Substitutions in a helical minibinder against a Gcp-like domain

The binder covers a mostly helical surface on a Gcp-like domain-containing protein from Bacteria candidate phyla. Leucine, valine and alanine side chains lie there among serines, threonines and charged residues, with a neighboring loop extending the site. All structures here are models, and every effect on binding is a prediction drawn from them, not a measurement.

Target sequence: MILYINSADFEKLHFALIGEKIKQKKIHISHPELEKTTERLEIFLKEQKTKLQDIKKIIVVVGKGSFTGVRLGVSLALAFADALGIQAYAIDQKENPSDLKGLLKKKLVQIKAGFNPEYANEPNITMKN

Starting binder, 63 residues: MSGRELARRLIDLFEPEAARHPRARRYLRELRRRYERGGRPSPEERRELLRLVYRIARAIEED

Computed backbone of the complex, before any changes:
Amino acid sequence: MILYINSADFEKLHFALIGEKIKQKKIHISHPELEKTTERLEIFLKEQKTKLQDIKKIIVVVGKGSFTGVRLGVSLALAFADALGIQAYAIDQKENPSDLKGLLKKKLVQIKAGFNPEYANEPNITMKN
Amino acid sequence: MSGRELARRLIDLFEPEAARHPRARRYLRELRRRYERGGRPSPEERRELLRLVYRIARAIEED
């Protein structure tokens, strides 16, 4: 199961759990509020009766959007992934599928030290040998 | 991961832009100093890291 976080929008916060079924929540916001965002994520997971061990991957939306909103989302994803002992990945907003089930097959960028959320493009596979 | 490694990743997200904002730069220095030492953060320490990140982001937006 994948946990999806999109806080890149200036007016919307979007959480999803992506597996055989998609469980999601969209929250209207006027400004990114990281402390409230953490609480809202915890409430979302509780409402969905999520077993935290079932979360295998966290995906956060980066690229075009609110500068601080994107970075707050990445920060939350990193902190939550660290707490769960899993990895956090980024997807560029331009690569974000309209049907979130598309994320199950998407090639993603692992978030590591030096990660720049403005350039989270797919790796160039044609250069791999 | 260690609190040092988590803090480093958080600093990397903001440092290029925070350097242009005096209050954000000061909060960034506090983040670096507070978590420069090794060790695994407790749940409360992890929340404190996120609070500093929030202050950096707000300082960038307000400047």
């Amino acid at each position: 199961m994948i946990l999806y976080i999109n806080s890149a929008d200036f007016e919307k916060l979007h959480f999803a759990l992506i597996g055989e079924k998609i469980k999601q929540k969209k929250i209207h916001i006027s400004h990114p509020e990281l402390e409230k965002t953490t609480e809202r994520l915890e409430i979302f997971l509780k409402e969905q009766k999520t077993k935290l061990q079932d979360i295998k991957k966290i995906i956060v939306v980066v690229g075009k959007g609110s500068f601080t909103g994107v970075r707050l989302g990445v920060s939350l994803a990193l902190a939550f992934a660290d707490a769960l002992g899993i990895q956090a990945y980024a997807i560029d907003q331009k690569e974000n599928p309209s049907d979130l089930k598309g994320l199950l097959k998407k090639k993603l960028v692992q978030i590591k030290a030096g990660f720049n959320p403005e350039y989270a493009n797919e790796p160039n596979i044609t250069m791999k040998n | 991961m260690s609190g040092r490694e988590l803090a480093r990743r958080l600093i990397d997200l903001f440092e290029p832009e925070a350097a242009r904002h005096p209050r954000a730069r000061r909060y960034l220095r506090e983040l670096r100093r507070r978590y420069e030492r090794g060790g695994r953060p407790s749940p409360e320490e992890r929340r404190e890291l996120l609070r500093l990140v929030y202050r950096i982001a707000r300082a960038i937006e307000e400047d």

The starting binder meets the target mainly through its first and third helices. Each design is made from and compared with the template, meaning the best sequence up to that point.

The first design combines F14Y in helix 1 with R58E in helix 3 and scores below the template. Binder Phe14 rests against target Arg71. Tyrosine keeps that contact and adds hydrogen bonds to the Arg71 backbone and target Ser75, while binder Glu58 loses the arginine's marginal contact with target His31. The added hydrogen bonds bring no net benefit, although either substitution could be responsible for the decline.

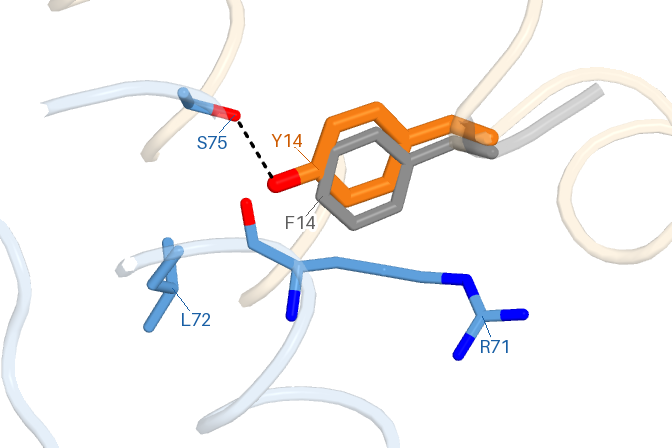
F14Y beside target Arg71, Leu72 and Ser75, with the old side chain in gray, the new one in orange and target residues in blue. The close-ups each come from a single predicted structure, whose polar contacts are dashed; the text goes by what most predictions agree on, which may be fewer bonds.

F14S alone scores far below the template. The variant cannot be placed reliably on the target, so its contacts are unknown. Serine removes the ring that lay against target Arg71, which suggests that this position needs a large nonpolar surface.

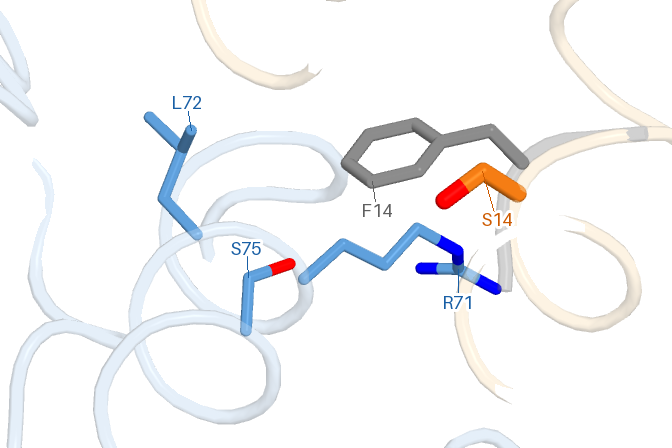
F14S laid onto the template's pose, with target Arg71, Leu72 and Ser75.

L10M, in helix 1, outperforms the template in silico. Leucine contacts target Ser75, whereas methionine reaches both Ser75 and Ala79, plausibly because its longer, unbranched chain adapts to these small residues. Nearby, binder Leu6 gains contact with target Ala79 and binder Phe14 with target Leu72, though some contacts elsewhere lapse. L10M is carried forward.

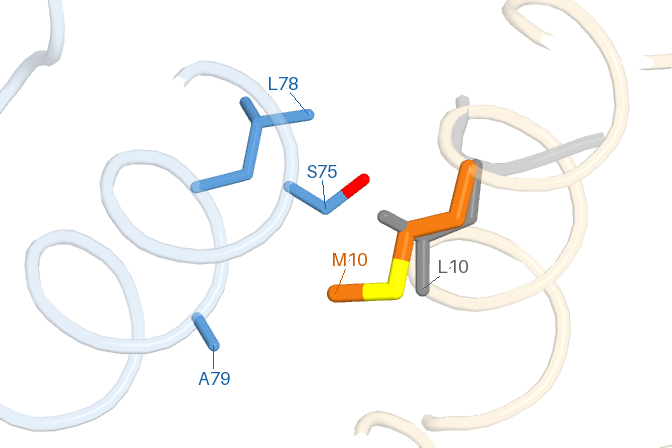
L10M with target Ser75, Leu78 and Ala79.

L6F, a helical turn away, is computed to be strongly unfavorable. Binder Leu6 fits against target Leu78 and Ala79, but the phenylalanine variant yields no dependable model of the complex. A rigid ring may be too large for the space between the helices.

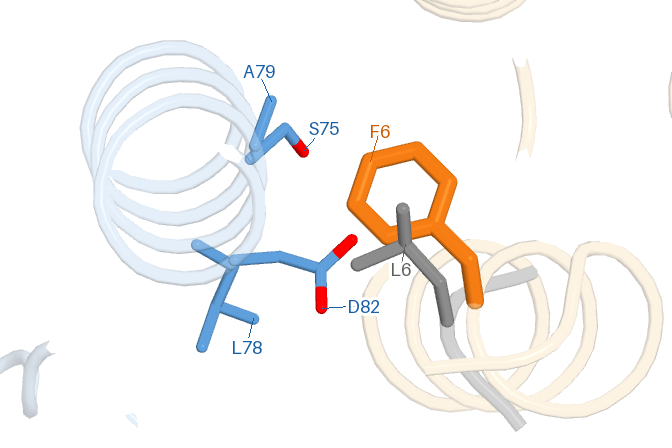
L6F with target Ser75, Leu78, Ala79 and Asp82.

Together, E45Q and R46Y in helix 3 score above the template. Binder Arg46 forms a salt bridge with target Asp82 and touches Ala83. Tyrosine instead lies across target Ala79, Asp82 and Ala83, hydrogen bonding to Asp82 and the Ala83 backbone. A ring with a polar tip seems well matched to alanines beside an acid. Binder position 45 has no lasting contact in either form, so Tyr46 is the likelier contributor, though this design does not isolate it. Both substitutions enter the template.

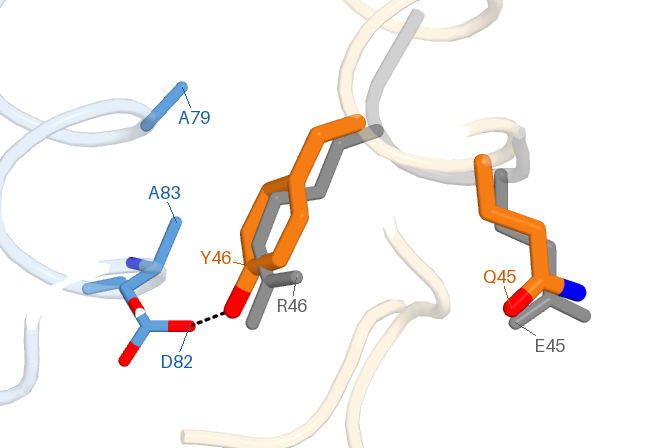
R46Y and E45Q with target Ala79, Asp82 and Ala83.

With L31F in helix 2, the design underperforms in silico. Neither side chain engages the target, yet the hydrogen bond from binder Tyr46 to the target Ala83 backbone disappears. Direct contacts do not explain the result; the larger residue may disturb the binder's own packing.

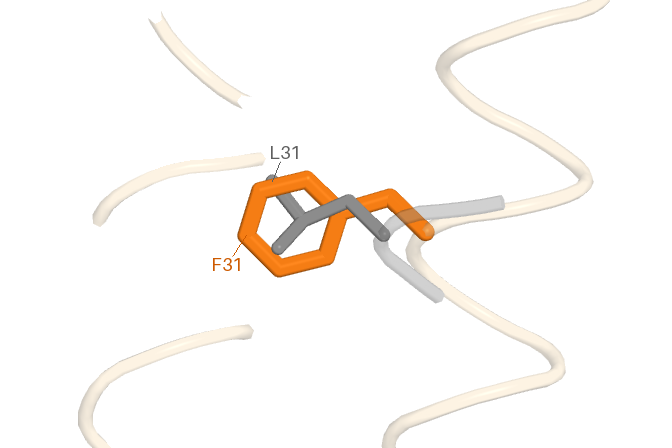
L31F, with no target residue close enough to be drawn.

The pairing of R9Q in helix 1 and Y35F in helix 2 is computed to be favorable. Binder Arg9 touches target Leu78, Lys112 and Ala113, while glutamine keeps only Ala113. Binder position 35 stays off the interface, and Met10 recovers a contact with target Ala79 that had lapsed with E45Q and R46Y. Removing a positive charge near target Lys112 could help, as could a change within the binder at Phe35. Their effects cannot be separated, and both are retained.

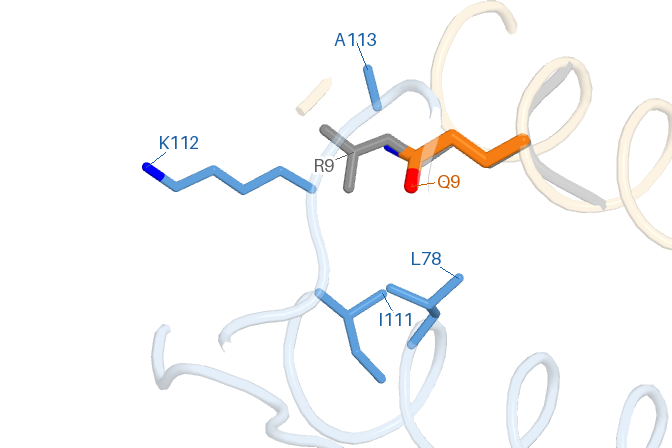
R9Q with target Leu78, Ile111, Lys112 and Ala113.

L50W with Y54S, both in helix 3, falls far below the template. Tryptophan preserves the leucine's contacts with target Ser75, Leu76 and Ala79, reaches Leu34 and hydrogen bonds to Thr38. Binder Tyr54, however, had covered target Leu34, Glu35, Thr37 and Leu72 while hydrogen bonding to Thr38, and serine offers only a bond to the Leu34 backbone. Binder Arg40 and Tyr46 also lose interactions around target Asp82. The missing ring, displacement by the bulky tryptophan, or both could account for the drop.

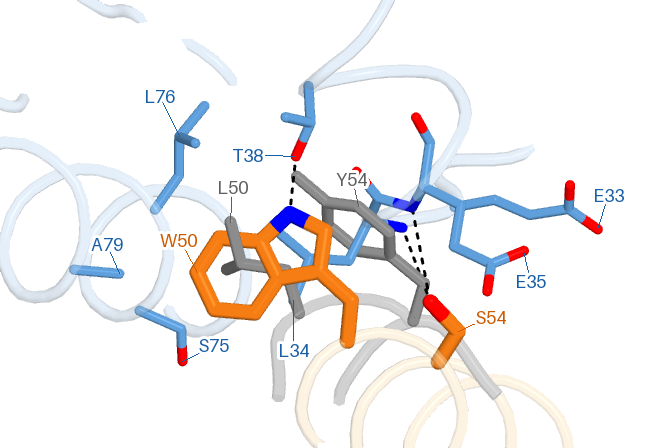
L50W and Y54S with target Glu33, Leu34, Glu35, Thr38, Ser75, Leu76 and Ala79.

R55K in helix 3 scores about level with the template and is not adopted. The arginine's salt bridge to target Glu35 gives way to a glancing lysine contact, which suggests that this charge pair contributes little to predicted binding.

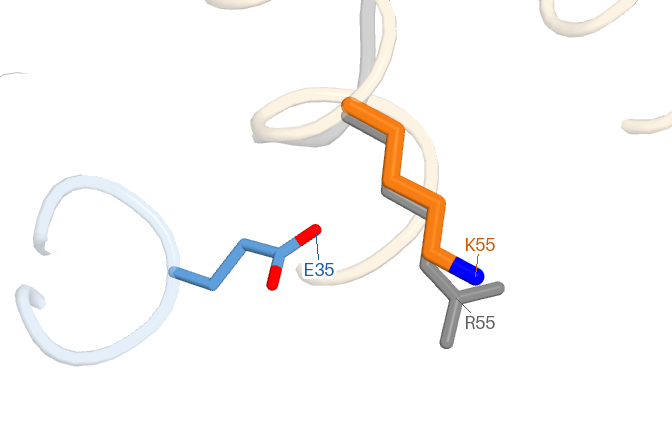
R55K with target Glu35.

A design carrying I11A in helix 1 and the reversion Y46R underperforms in silico. Arginine restores the salt bridge to target Asp82 and still touches Ala79 and Ala83, but lacks the tyrosine's bond to the Ala83 backbone. Binder Met10 and Leu50 both lose contact with target Ala79. This agrees with a preference for Tyr46, although trimming Ile11, which has no stable target contact, could also weaken the binder's fold.

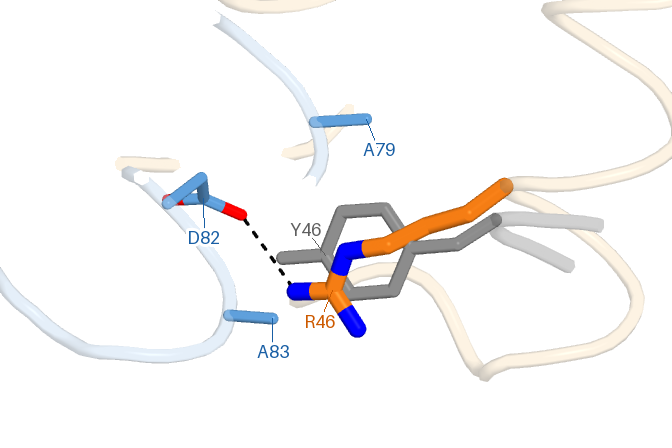
Y46R with target Ala79, Asp82 and Ala83.

R29E is computed to be neutral, leaving the template unchanged. This helix 2 position makes no persistent contact with the target as arginine or glutamate, which probably explains why it tolerates a reversal of charge.

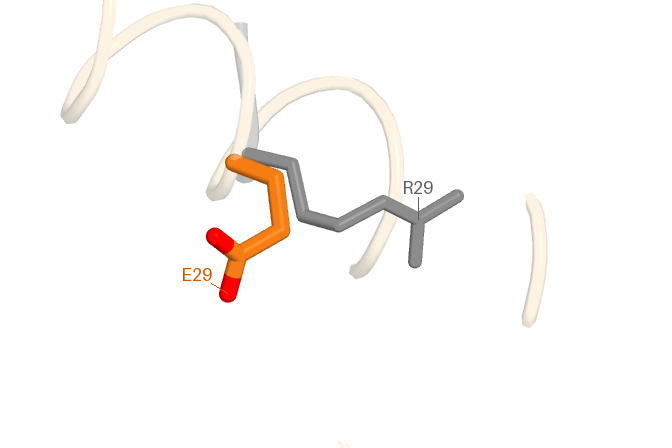
R29E, with no target residue near enough to be shown.

Combining Y46N with R58K is computed to be strongly unfavorable. The short asparagine only grazes target Ala79, Asp82 and Ala83, losing the tyrosine's packing and hydrogen bonds. Binder Lys58 also gives up the arginine's contact with target Pro32. The broader loss is at position 46, where polarity without reach appears insufficient, but R58K may share the cost.

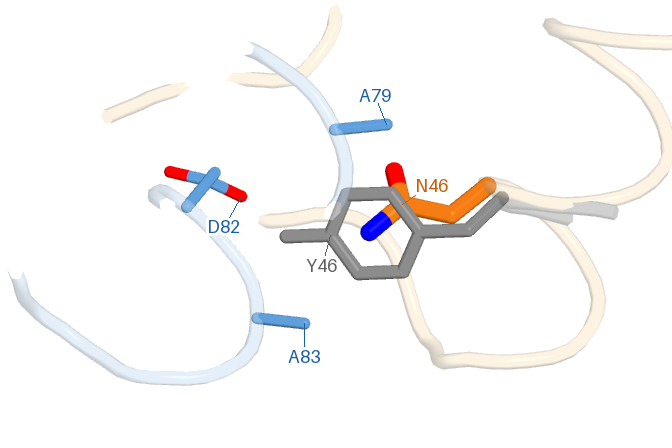
Y46N with target Ala79, Asp82 and Ala83.

L13V in helix 1 and L50M in helix 3 together score below the template. Binder Leu13 contacts target Arg71, Val74 and Pro117. The shorter valine keeps its Arg71 contact and backbone hydrogen bond but no longer reaches Val74 or Pro117. Binder Met50 touches the same residues as leucine, so lost nonpolar packing at position 13 is the more evident explanation, though it is not tested alone.

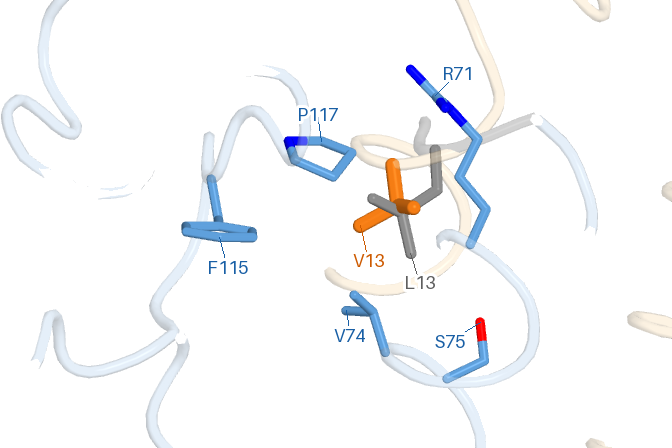
L13V with target Arg71, Val74, Ser75, Phe115 and Pro117.

The aromatic pair E17F and R58Y underperforms the template in silico. In helix 1, Phe17 meets target Phe67 as glutamate did and finds no new partner. Binder Tyr58 exchanges the contact with target Pro32 for a faint one with Glu35, and binder Ala57 separates from target Thr68. Neither ring appears to add useful coverage.

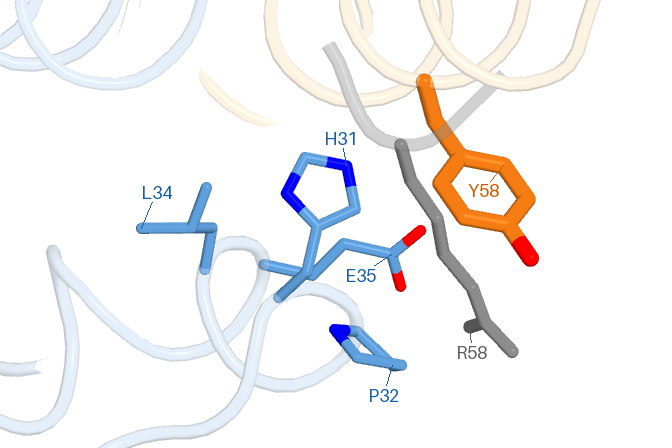
R58Y with target His31, Pro32, Leu34 and Glu35.

Q9E with E61F scores about the same as the template, which is kept. Binder Glu9 still touches target Ala113 and adds a hydrogen bond to the Gly114 backbone. At the end of helix 3, Phe61 retains contact with target His31 and Thr68 and gains Leu34, but forfeits the glutamate's hydrogen bond to Thr68. Binder Ala57 and Ile60 also lose contact with that threonine, so gains and losses may cancel.

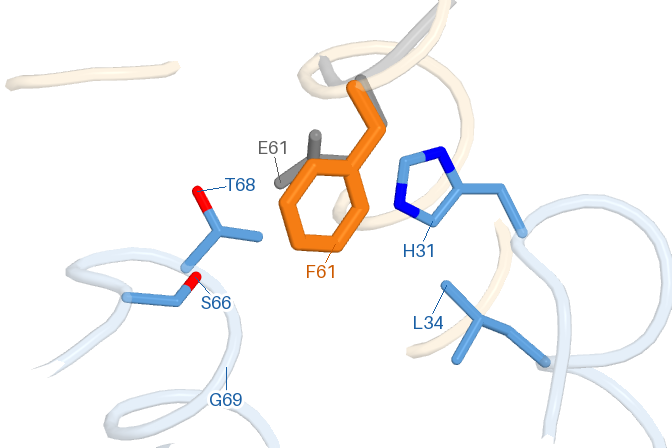
E61F with target His31, Leu34, Ser66, Thr68 and Gly69.

M10Y underperforms in silico by a wide margin. Methionine lies against target Ser75 and Ala79, whereas tyrosine contacts Ser75 and Leu78 and hydrogen bonds to the Ser75 backbone. Some contacts form elsewhere, but binder Leu50 loses target Ala79, binder Tyr54 loses target Thr37, and binder Tyr46 loses its bond to the target Ala83 backbone. The ring probably crowds a site that suits a flexible aliphatic chain, shifting helix 3 as well.

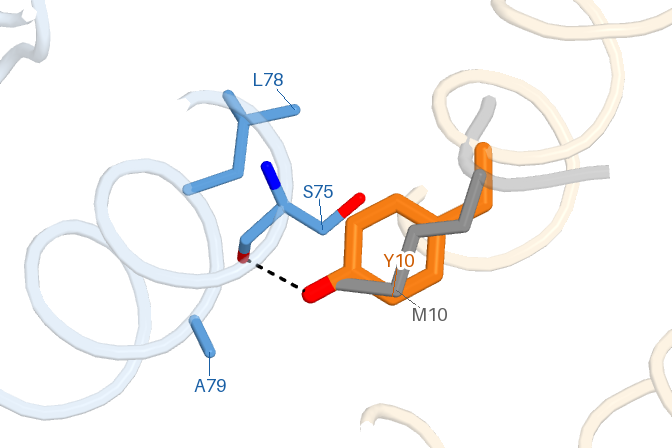
M10Y with target Ser75, Leu78 and Ala79.

F14Y, now paired with R47K in helix 3, is computed to be unfavorable. Tyrosine keeps the phenylalanine's contact with target Arg71 and hydrogen bonds to Ser75 and the backbones of Arg71 and Leu72. Binder Lys47 fails to maintain the arginine's salt bridge to target Glu42. Both designs containing Tyr14 score below their templates, so its hydrogen bonds may not repay the cost of removing a hydroxyl from water. Each, however, carries a second substitution.

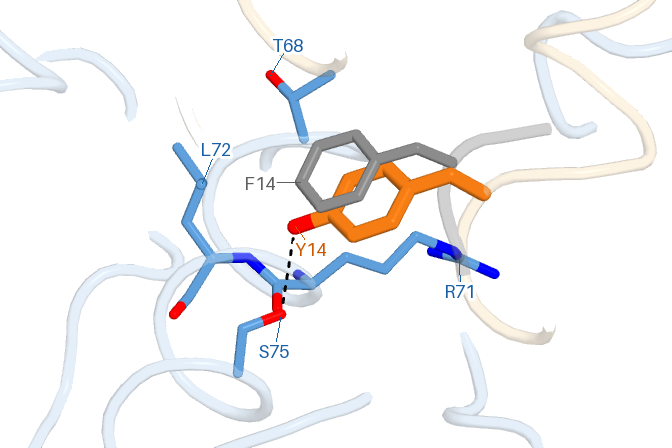
F14Y with target Thr68, Arg71, Leu72 and Ser75.

The best design overall carries R9Q, L10M, Y35F, E45Q and R46Y. It scores far above the starting binder, and its interface is predicted with confidence.

Final binder sequence: MSGRELARQMIDLFEPEAARHPRARRYLRELRRRFERGGRPSPEQYRELLRLVYRIARAIEED

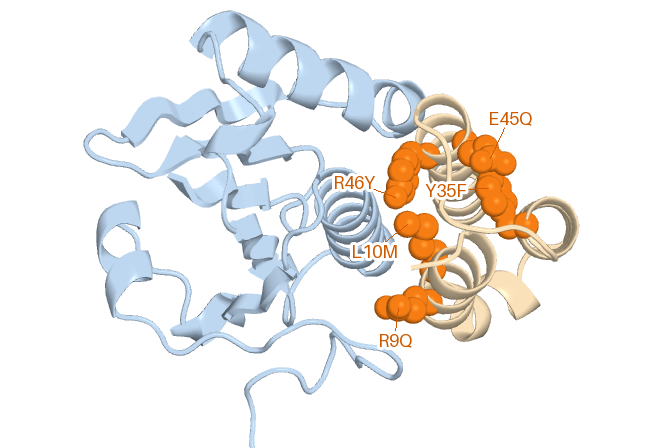
The whole final complex, with the target in pale blue, the binder in pale orange and the side chains that differ from the start as orange spheres.

On helix 1, the predictions favor nonpolar side chains sized to the target helix running from Arg71 to Ala83. Binder Leu6 meets target Leu78, flexible Met10 covers target Ser75 and Ala79, Leu13 reaches target Val74 and Pro117, and Phe14 lies against target Arg71. Single substitutions give the firmest guidance: methionine is preferred to leucine at position 10, while phenylalanine at 6, tyrosine at 10 and serine at 14 carry large predicted penalties.

On helix 3, the models favor tyrosines that combine broad packing with hydrogen bonds, Tyr46 at target Asp82 and Ala83 and Tyr54 at target Leu34 through Thr38, with aliphatic Leu50 between them. This evidence comes from paired substitutions and is less certain. Binder Arg47 and Arg58 are reasonable to keep, since every design replacing either scores lower, whereas positions 29 and 55 tolerate the changes tried. Overall, the predictions argue against shortening the side chains at 13, 14, 46 and 54, adding rings where aliphatic residues already fit, even away from the interface at binder Leu31, and treating an extra hydrogen bond as sufficient evidence of improvement.